# Designing a minibinder against a Bacillota HAD hydrolase

The target is a family IA HAD hydrolase from Bacillota.

Target sequence: MISDKTELLIFDMDGLLVDTERVYLEGWLYALNKQHVAIAEAVVKSWVGKSFHDTHAYLMQVCHEEALCARIRKDREQYIYQCLENGTLSAMPYARDALQAAREYGYRTGLATSSLKKRSTAILAHLGLLSYLDIPVFADDVIKLKPYPDLYLEVLRRAQVPCEHAAAFEDSLTGVQAAVAAGIQTVRIPDHRFIDVEDTASDVDCAENLSCVRAMLEQLNT

Starting binder: SYDLSASEIAAILSNAMMLYFDLLDSPDAKSPKNQRLMAKLAGIIAKLSFSLEATEAIERGEGDPGDGPIVYALNKAAIEQLKEVREELK

Modelled complex:
Amino acid sequence: MISDKTELLIFDMDGLLVDTERVYLEGWLYALNKQHVAIAEAVVKSWVGKSFHDTHAYLMQVCHEEALCARIRKDREQYIYQCLENGTLSAMPYARDALQAAREYGYRTGLATSSLKKRSTAILAHLGLLSYLDIPVFADDVIKLKPYPDLYLEVLRRAQVPCEHAAAFEDSLTGVQAAVAAGIQTVRIPDHRFIDVEDTASDVDCAENLSCVRAMLEQLNT
Amino acid sequence: SYDLSASEIAAILSNAMMLYFDLLDSPDAKSPKNQRLMAKLAGIIAKLSFSLEATEAIERGEGDPGDGPIVYALNKAAIEQLKEVREELK
Repeated sequence: MISDKTELLIFDMDGLLVDTERVYLEGWLYALNKQHVAIAEAVVKSWVGKSFHDTHAYLMQVCHEEALCARIRKDREQYIYQCLENGTLSAMPYARDALQAAREYGYRTGLATSSLKKRSTAILAHLGLLSYLDIPVFADDVIKLKPYPDLYLEVLRRAQVPCEHAAAFEDSLTGVQAAVAAGIQTVRIPDHRFIDVEDTASDVDCAENLSCVRAMLEQLNT
Repeated sequence: SYDLSASEIAAILSNAMMLYFDLLDSPDAKSPKNQRLMAKLAGIIAKLSFSLEATEAIERGEGDPGDGPIVYALNKAAIEQLKEVREELK
């Protein structure tokens, strides 16, 4: 799955290291209900994985008012942090083990997230994952978000390693596209709860979960 | 280059919008600095929204050929202004 020249492992955050996509959907449903916005749950579920621009447009189509949209986004943000505090927002399966394995075998770690630094660091620090990430890059650090390679290129630049010496782990097609566009060998770990019908093909290796990281590193170091 | 596809413009627009709403939700939202930065971001969002719509039309074969130089100029201004906002937030 990854080259023996690999020295840097780069991880996505949302839906890969942390179970945020579930909580993001729950947060939409909570916030819309709190503001008495009538909308089918299936419609809201279709917003999962879409860009901020797209979801804002969808929200405006339903709300017709910027102030209401802003209140809903604020309520959703509060819901996400409540889930973090009460333990219902947690790490994805084997996420901590993958980061521990990277450290044990002497690999540097990067983060390439489309989320802002404030939210990302709060979540990762609370879950005890932030200290395992040597080179975190956030939406704040780039101009173009995924599927463009900008986040991944910034990790490579800070790490001072060529793309051939890195491997990336992603859950989404958009994220895989970003990593591949940066020239980085990519392993996809799809979240079957949120796979779109159009999201059926990828030219990269797939794994069921992040347990593949320890397995790969053990194999490369035997 | 500022000769961007609709997909590229959308990726930048999403980033600018995320930052705008982050400042809006901040305890310091009403500070003079954040009000000025939010006003700059609103202008950036407006430029990119126009550019996106015009570029999408061009990509569908419905566009006005005369919009190309305007879109290029708006993309350039929006990206340079977004970089300035980011530097102020560091």

Nothing here is measured in a lab: all structures and effects on binding are computed predictions.

## The first helix and its supports

Problem: Binder Asn15, in helix 1, hydrogen-bonds to the target backbone at Ala139, Val142 and Ile143 and touches Leu145. Binder Arg86, in helix 3, bonds to target Asp140's backbone. What does N15A+R86P do?

Solution: Predicted binding is greatly reduced, and the binder cannot be placed reliably. Alanine lacks asparagine's bonding amide and proline can disrupt a helix, so either could be responsible.

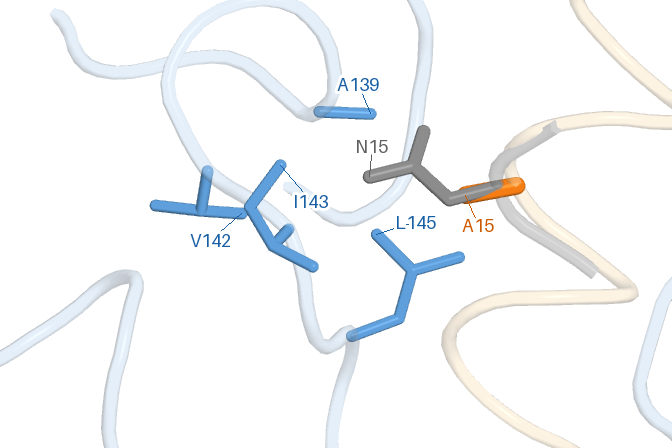
N15A overlaid on the earlier pose, with the old side chain gray, the new one orange, and target Ala139, Val142, Ile143 and Leu145 blue. Each close-up shows one of several predicted models, with close polar atoms joined by dashes; some don't hold up in repeat predictions, and the text doesn't count them.

Problem: Binder Ala10, in helix 1, makes no consistent target contact. Does A10S matter?

Solution: It ranks higher and becomes the working design. Serine grazes target Ser51 and His53, while binder Leu52 leaves His53. These faint contacts do not clearly explain the gain.

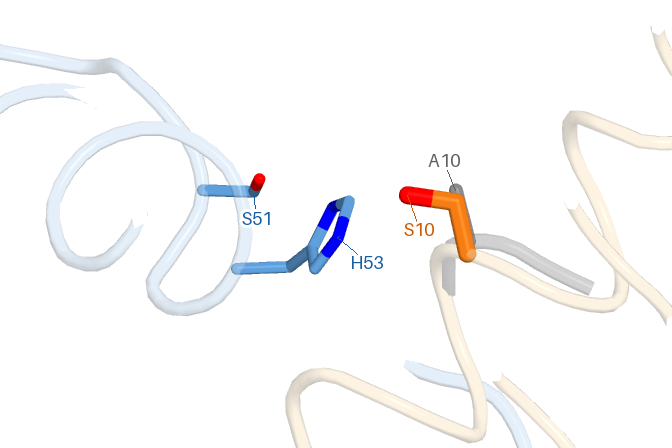
A10S beside target Ser51 and His53.

Problem: Binder Ser14 hydrogen-bonds to target His53's backbone. How does S14K fare?

Solution: It is predicted to be very harmful. Lysine rests against target Ser51 without that bond, and binder Met17 and Met18 both lose target Phe52. A long, positive side chain probably fits poorly so near the backbone.

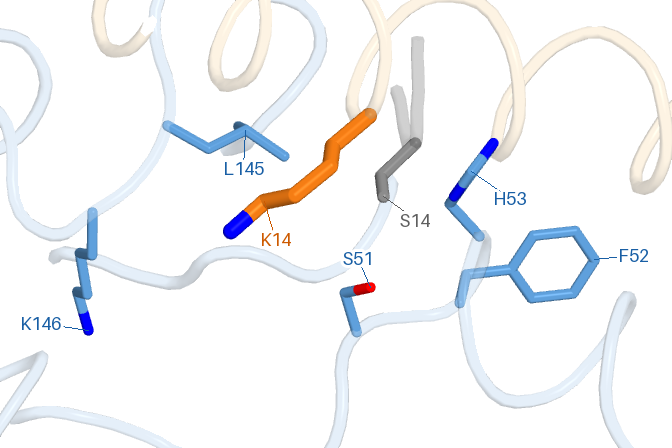
S14K among target Ser51, Phe52, His53, Leu145 and Lys146.

Problem: Binder Glu8 forms a salt bridge with target Lys144 and contacts Tyr148, while binder Leu13 leans on target His53. What follows from E8Y+L13A?

Solution: The pair ranks far lower, with no dependable bound arrangement. Losing the charge pairing, the leucine's packing or both may be the cause.

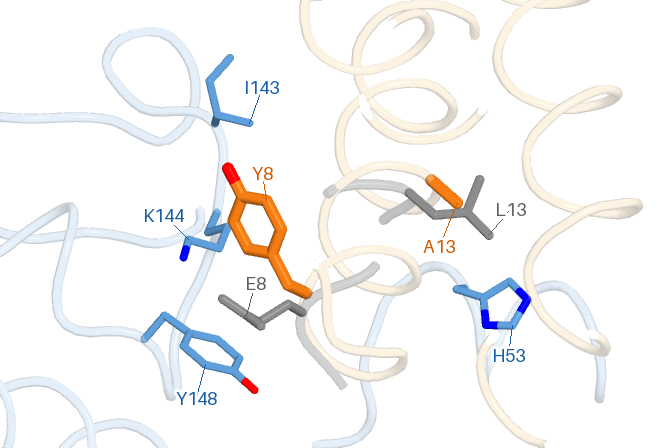
E8Y+L13A overlaid on the earlier pose, with target His53, Ile143, Lys144 and Tyr148.

## The flanks and the surface around target Phe52

Problem: Binder Asp25, late in helix 1, touches target Lys74, and binder Lys83, in helix 3, touches target Ile143. What about D25F+K83E?

Solution: Predicted binding is improved, and both substitutions are kept. Phe25 lies against target Arg73 and Lys74, Glu83 retains Ile143, and binder Ser14 gains target Phe52. Broader packing or altered charge could help, but the trial cannot separate them.

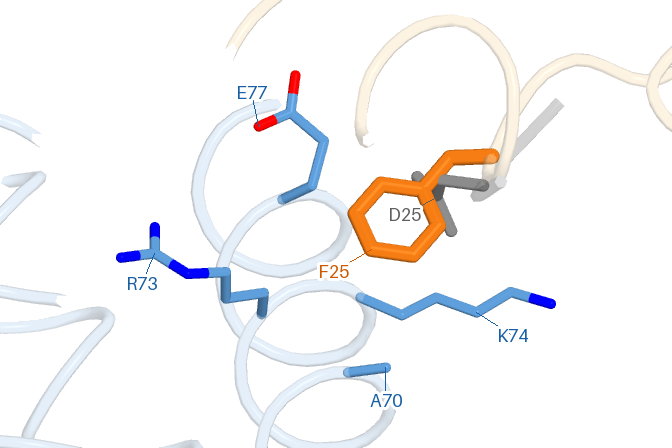
D25F near target Ala70, Arg73, Lys74 and Glu77.

Problem: Binder Met18 nestles against target Phe52, Ser115 and Leu116. What does M18Q change?

Solution: Predicted binding is essentially unchanged, so methionine stays. Glutamine keeps Phe52 and Leu116 and trades Ser115 for a hydrogen bond to target Ser114's backbone, apparently an even exchange.

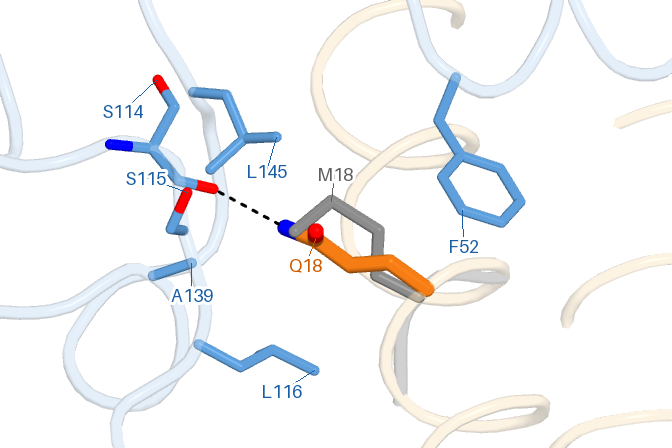
M18Q with target Phe52, Ser114, Ser115 and Leu116.

Problem: Binder Ser14 meets target Phe52 and the His53 backbone, while binder Phe21 sits among target Phe52, His56, Ala70 and Arg73. Where does S14D+F21Y rank?

Solution: About level, so the pair is not adopted. Asp14 hydrogen-bonds to the Phe52 and His53 backbones and His53's side chain, which binder Ser10 now also bonds to. Tyr21 keeps the ring's contacts and bonds to target Glu66. The added bonds may only repay the cost of shedding water.

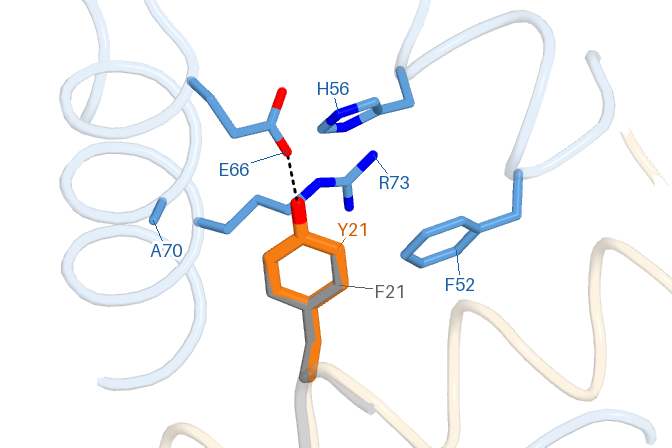
F21Y amid target Phe52, His56, Glu66, Ala70 and Arg73.

Problem: Binder Ser14 still meets target Phe52 and His53, and binder Arg86 bonds to target Asp140's backbone while touching Ile143. How does S14D+R86Q compare?

Solution: The pair is predicted to be helpful and enters the working design. Asp14 and Ser10 repeat their bonds from the previous trial, Gln86 bonds to the target backbone at Asp140 and Val142, and binder Ala11 gains a backbone-to-backbone bond with target Leu145. Aspartate plausibly suits the exposed amides where a target helix begins. Yet S14D brings no gain alongside F21Y, so neither substitution earns sole credit.

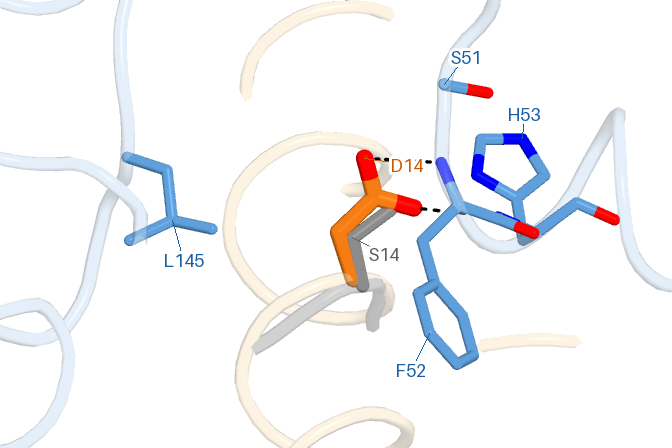
S14D beside target Ser51, Phe52, His53 and Leu145.

Problem: Binder Glu83 rests on target Ile143. What happens with E83F?

Solution: The ranking hardly moves, and glutamate remains. The ring only skims Ile143, suggesting that neither negative charge nor close packing is essential here.

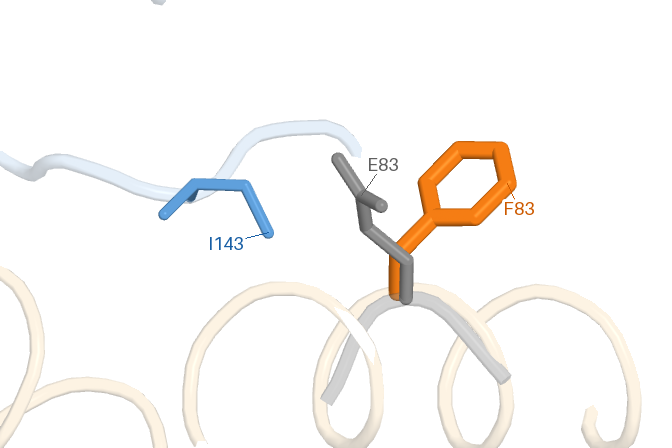
E83F next to target Ile143.

Problem: Binder Met18 and Phe21 share target Phe52, with the former also reaching Ser115 and Leu116, and the latter His56, Ala70 and Arg73. What does M18Q+F21Y do?

Solution: It is predicted to be harmless but is not carried forward. Gln18 bonds to target Ser114's backbone, Tyr21 bonds to target His56 and Glu66, and binder Leu19 settles against target Leu116. With packing largely preserved, extra polar contacts seem to add little.

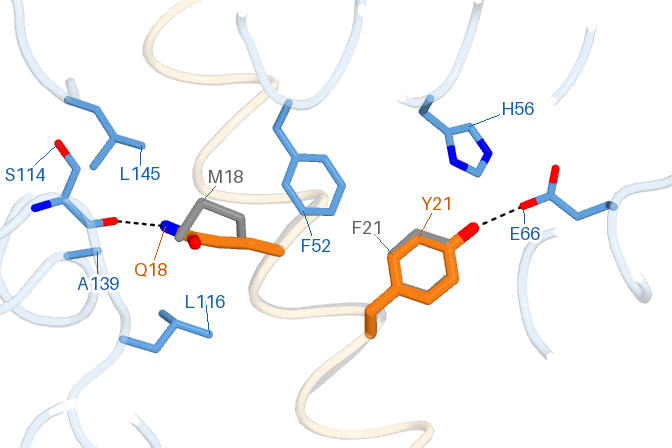
M18Q+F21Y with target Phe52, His56, Glu66, Ser114 and Leu116.

## Where the first helix approaches its loop

Problem: Binder Leu19 brushes target Leu116, and binder Phe25 covers target Arg73 and Lys74. How does L19F+F25M fare?

Solution: Predicted binding is about the same, and neither is kept. Phe19 contacts target Leu116 and Asp140, and Met25 adds target Glu77. Binder Ser10 and Ala11 lose their hydrogen bonds, perhaps offsetting the added packing.

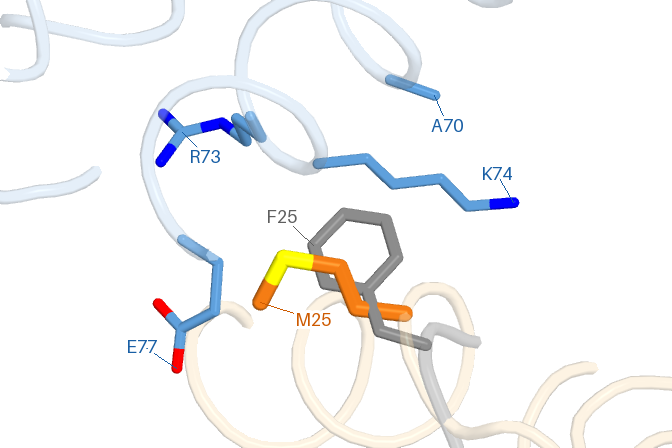
F25M near target Ala70, Arg73, Lys74 and Glu77.

Problem: Ser26, in a binder loop, is just within reach of target Lys118. Does S26N make a difference?

Solution: It ranks about level, so serine stays. Asparagine is equally peripheral. Binder Asp22 loses its salt bridge to Lys118, which suggests that this pairing contributes little.

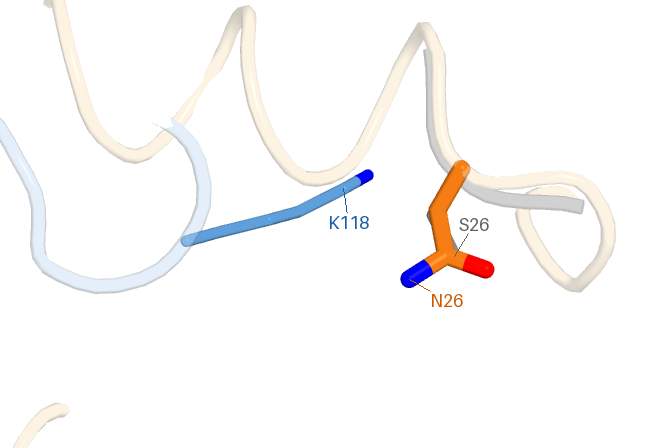
S26N beside target Lys118.

Problem: Binder Phe25 lies along target Arg73 and Lys74. What does F25M do alone?

Solution: Predicted binding is effectively unchanged, and the working design stands. Methionine keeps both partners and reaches target Glu77, while contacts slip elsewhere, including binder Phe21's with target Ala70. The gains and losses may cancel.

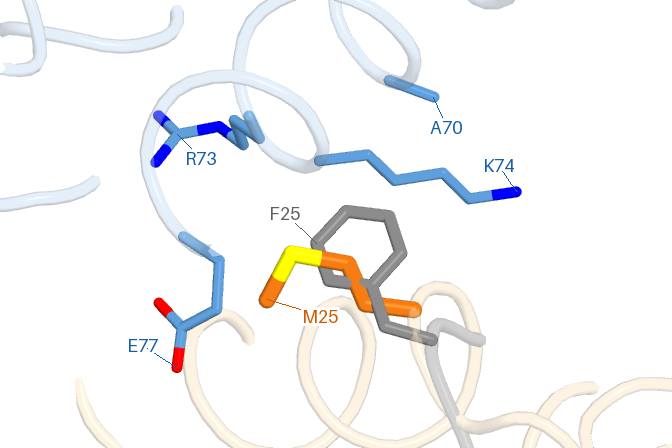
F25M with target Ala70, Arg73, Lys74 and Glu77.

## Along the first helix's binding face

Problem: Binder Asn15 bonds to the target backbone at Ala139, Val142 and Ile143, and binder Met18 contacts target Phe52, Ser115 and Leu116. What comes of N15W+M18V?

Solution: Predicted binding is sharply reduced. Tryptophan spreads over target Leu116, Ala139, Asp140, Ile143 and Leu145 but makes none of asparagine's bonds. Valine loses Ser115, and binder Glu8 and Ala11 lose packing against target Lys144. Bulk probably cannot replace those backbone bonds, though valine may share the blame.

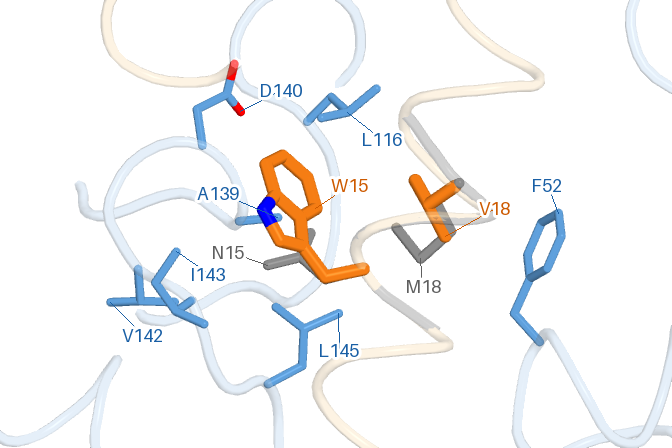
N15W+M18V among target Phe52, Leu116, Ala139, Val142 and Ile143.

Problem: Binder Phe25 presents its ring to target Arg73 and Lys74. Where does the smaller, polar F25N rank?

Solution: Roughly level, and phenylalanine is retained. Asparagine touches only Lys74, so the ring appears dispensable. The earlier gain from D25F+K83E may owe more to removing aspartate or lysine than to their replacements.

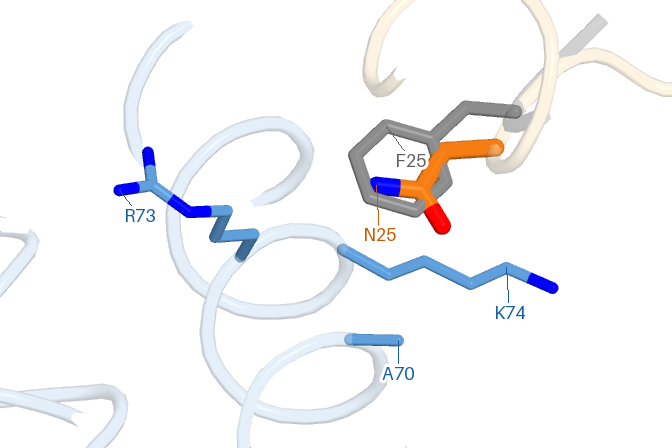
F25N near target Ala70, Arg73 and Lys74.

Problem: Binder Ile12 sits against target Ile143 and Lys144, while binder Asp14 touches target Ser51 and bonds to Phe52 and His53. What is the effect of I12L+D14I?

Solution: It is predicted to be strongly harmful, and no convincing complex emerges. Isoleucine's side chain cannot accept hydrogen bonds, a likely cause, although leucine's different shape may also contribute.

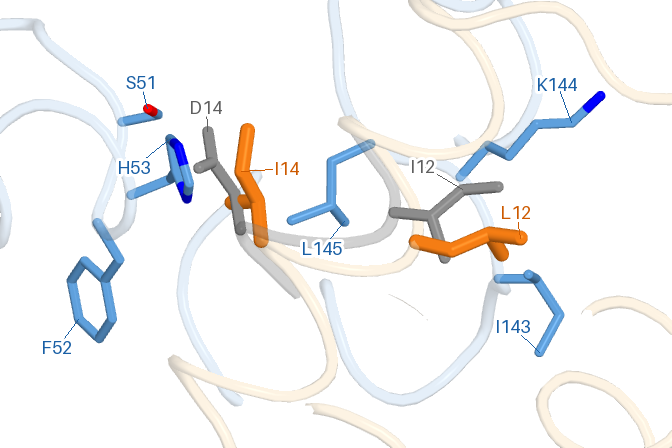
I12L+D14I with target Ser51, Phe52, His53, Ile143 and Lys144.

## The whole interface

The best design carries A10S+S14D+D25F+K83E+R86Q. It ranks far higher than the start, and its interface is predicted with confidence.

Final binder: SYDLSASEISAILDNAMMLYFDLLFSPDAKSPKNQRLMAKLAGIIAKLSFSLEATEAIERGEGDPGDGPIVYALNKAAIEQLEEVQEELK

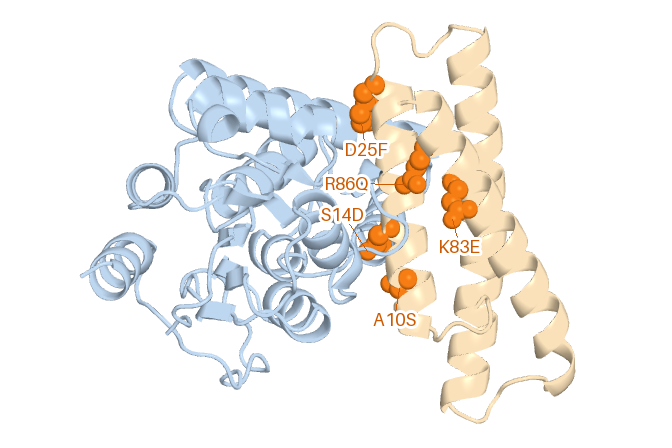
The final complex, with the target pale blue, the binder pale orange and side chains that differ from the start as orange spheres.

The predictions favor a binder whose first helix reaches the target's backbone with short polar side chains: aspartate or serine at position 14 for the Phe52 and His53 site, and asparagine at 15 for Ala139, Val142 and Ile143. Serine is preferred over alanine at binder position 10. Glutamine at 86 adds backbone bonding from helix 3, though its benefit appears only in a pair.

Around these anchors, the favored binder keeps Glu8 against target Lys144 and packs with its own Ile12, Leu13, Met17, Met18 and Phe21. It tolerates glutamine at 18 and tyrosine at 21, and positions 19, 25, 26 and 83 look permissive.

The predictions argue most directly against lysine at 14. Paired substitutions also warn against isoleucine there, alanine or tryptophan at 15, proline at 86, and giving up Glu8 and Leu13 together.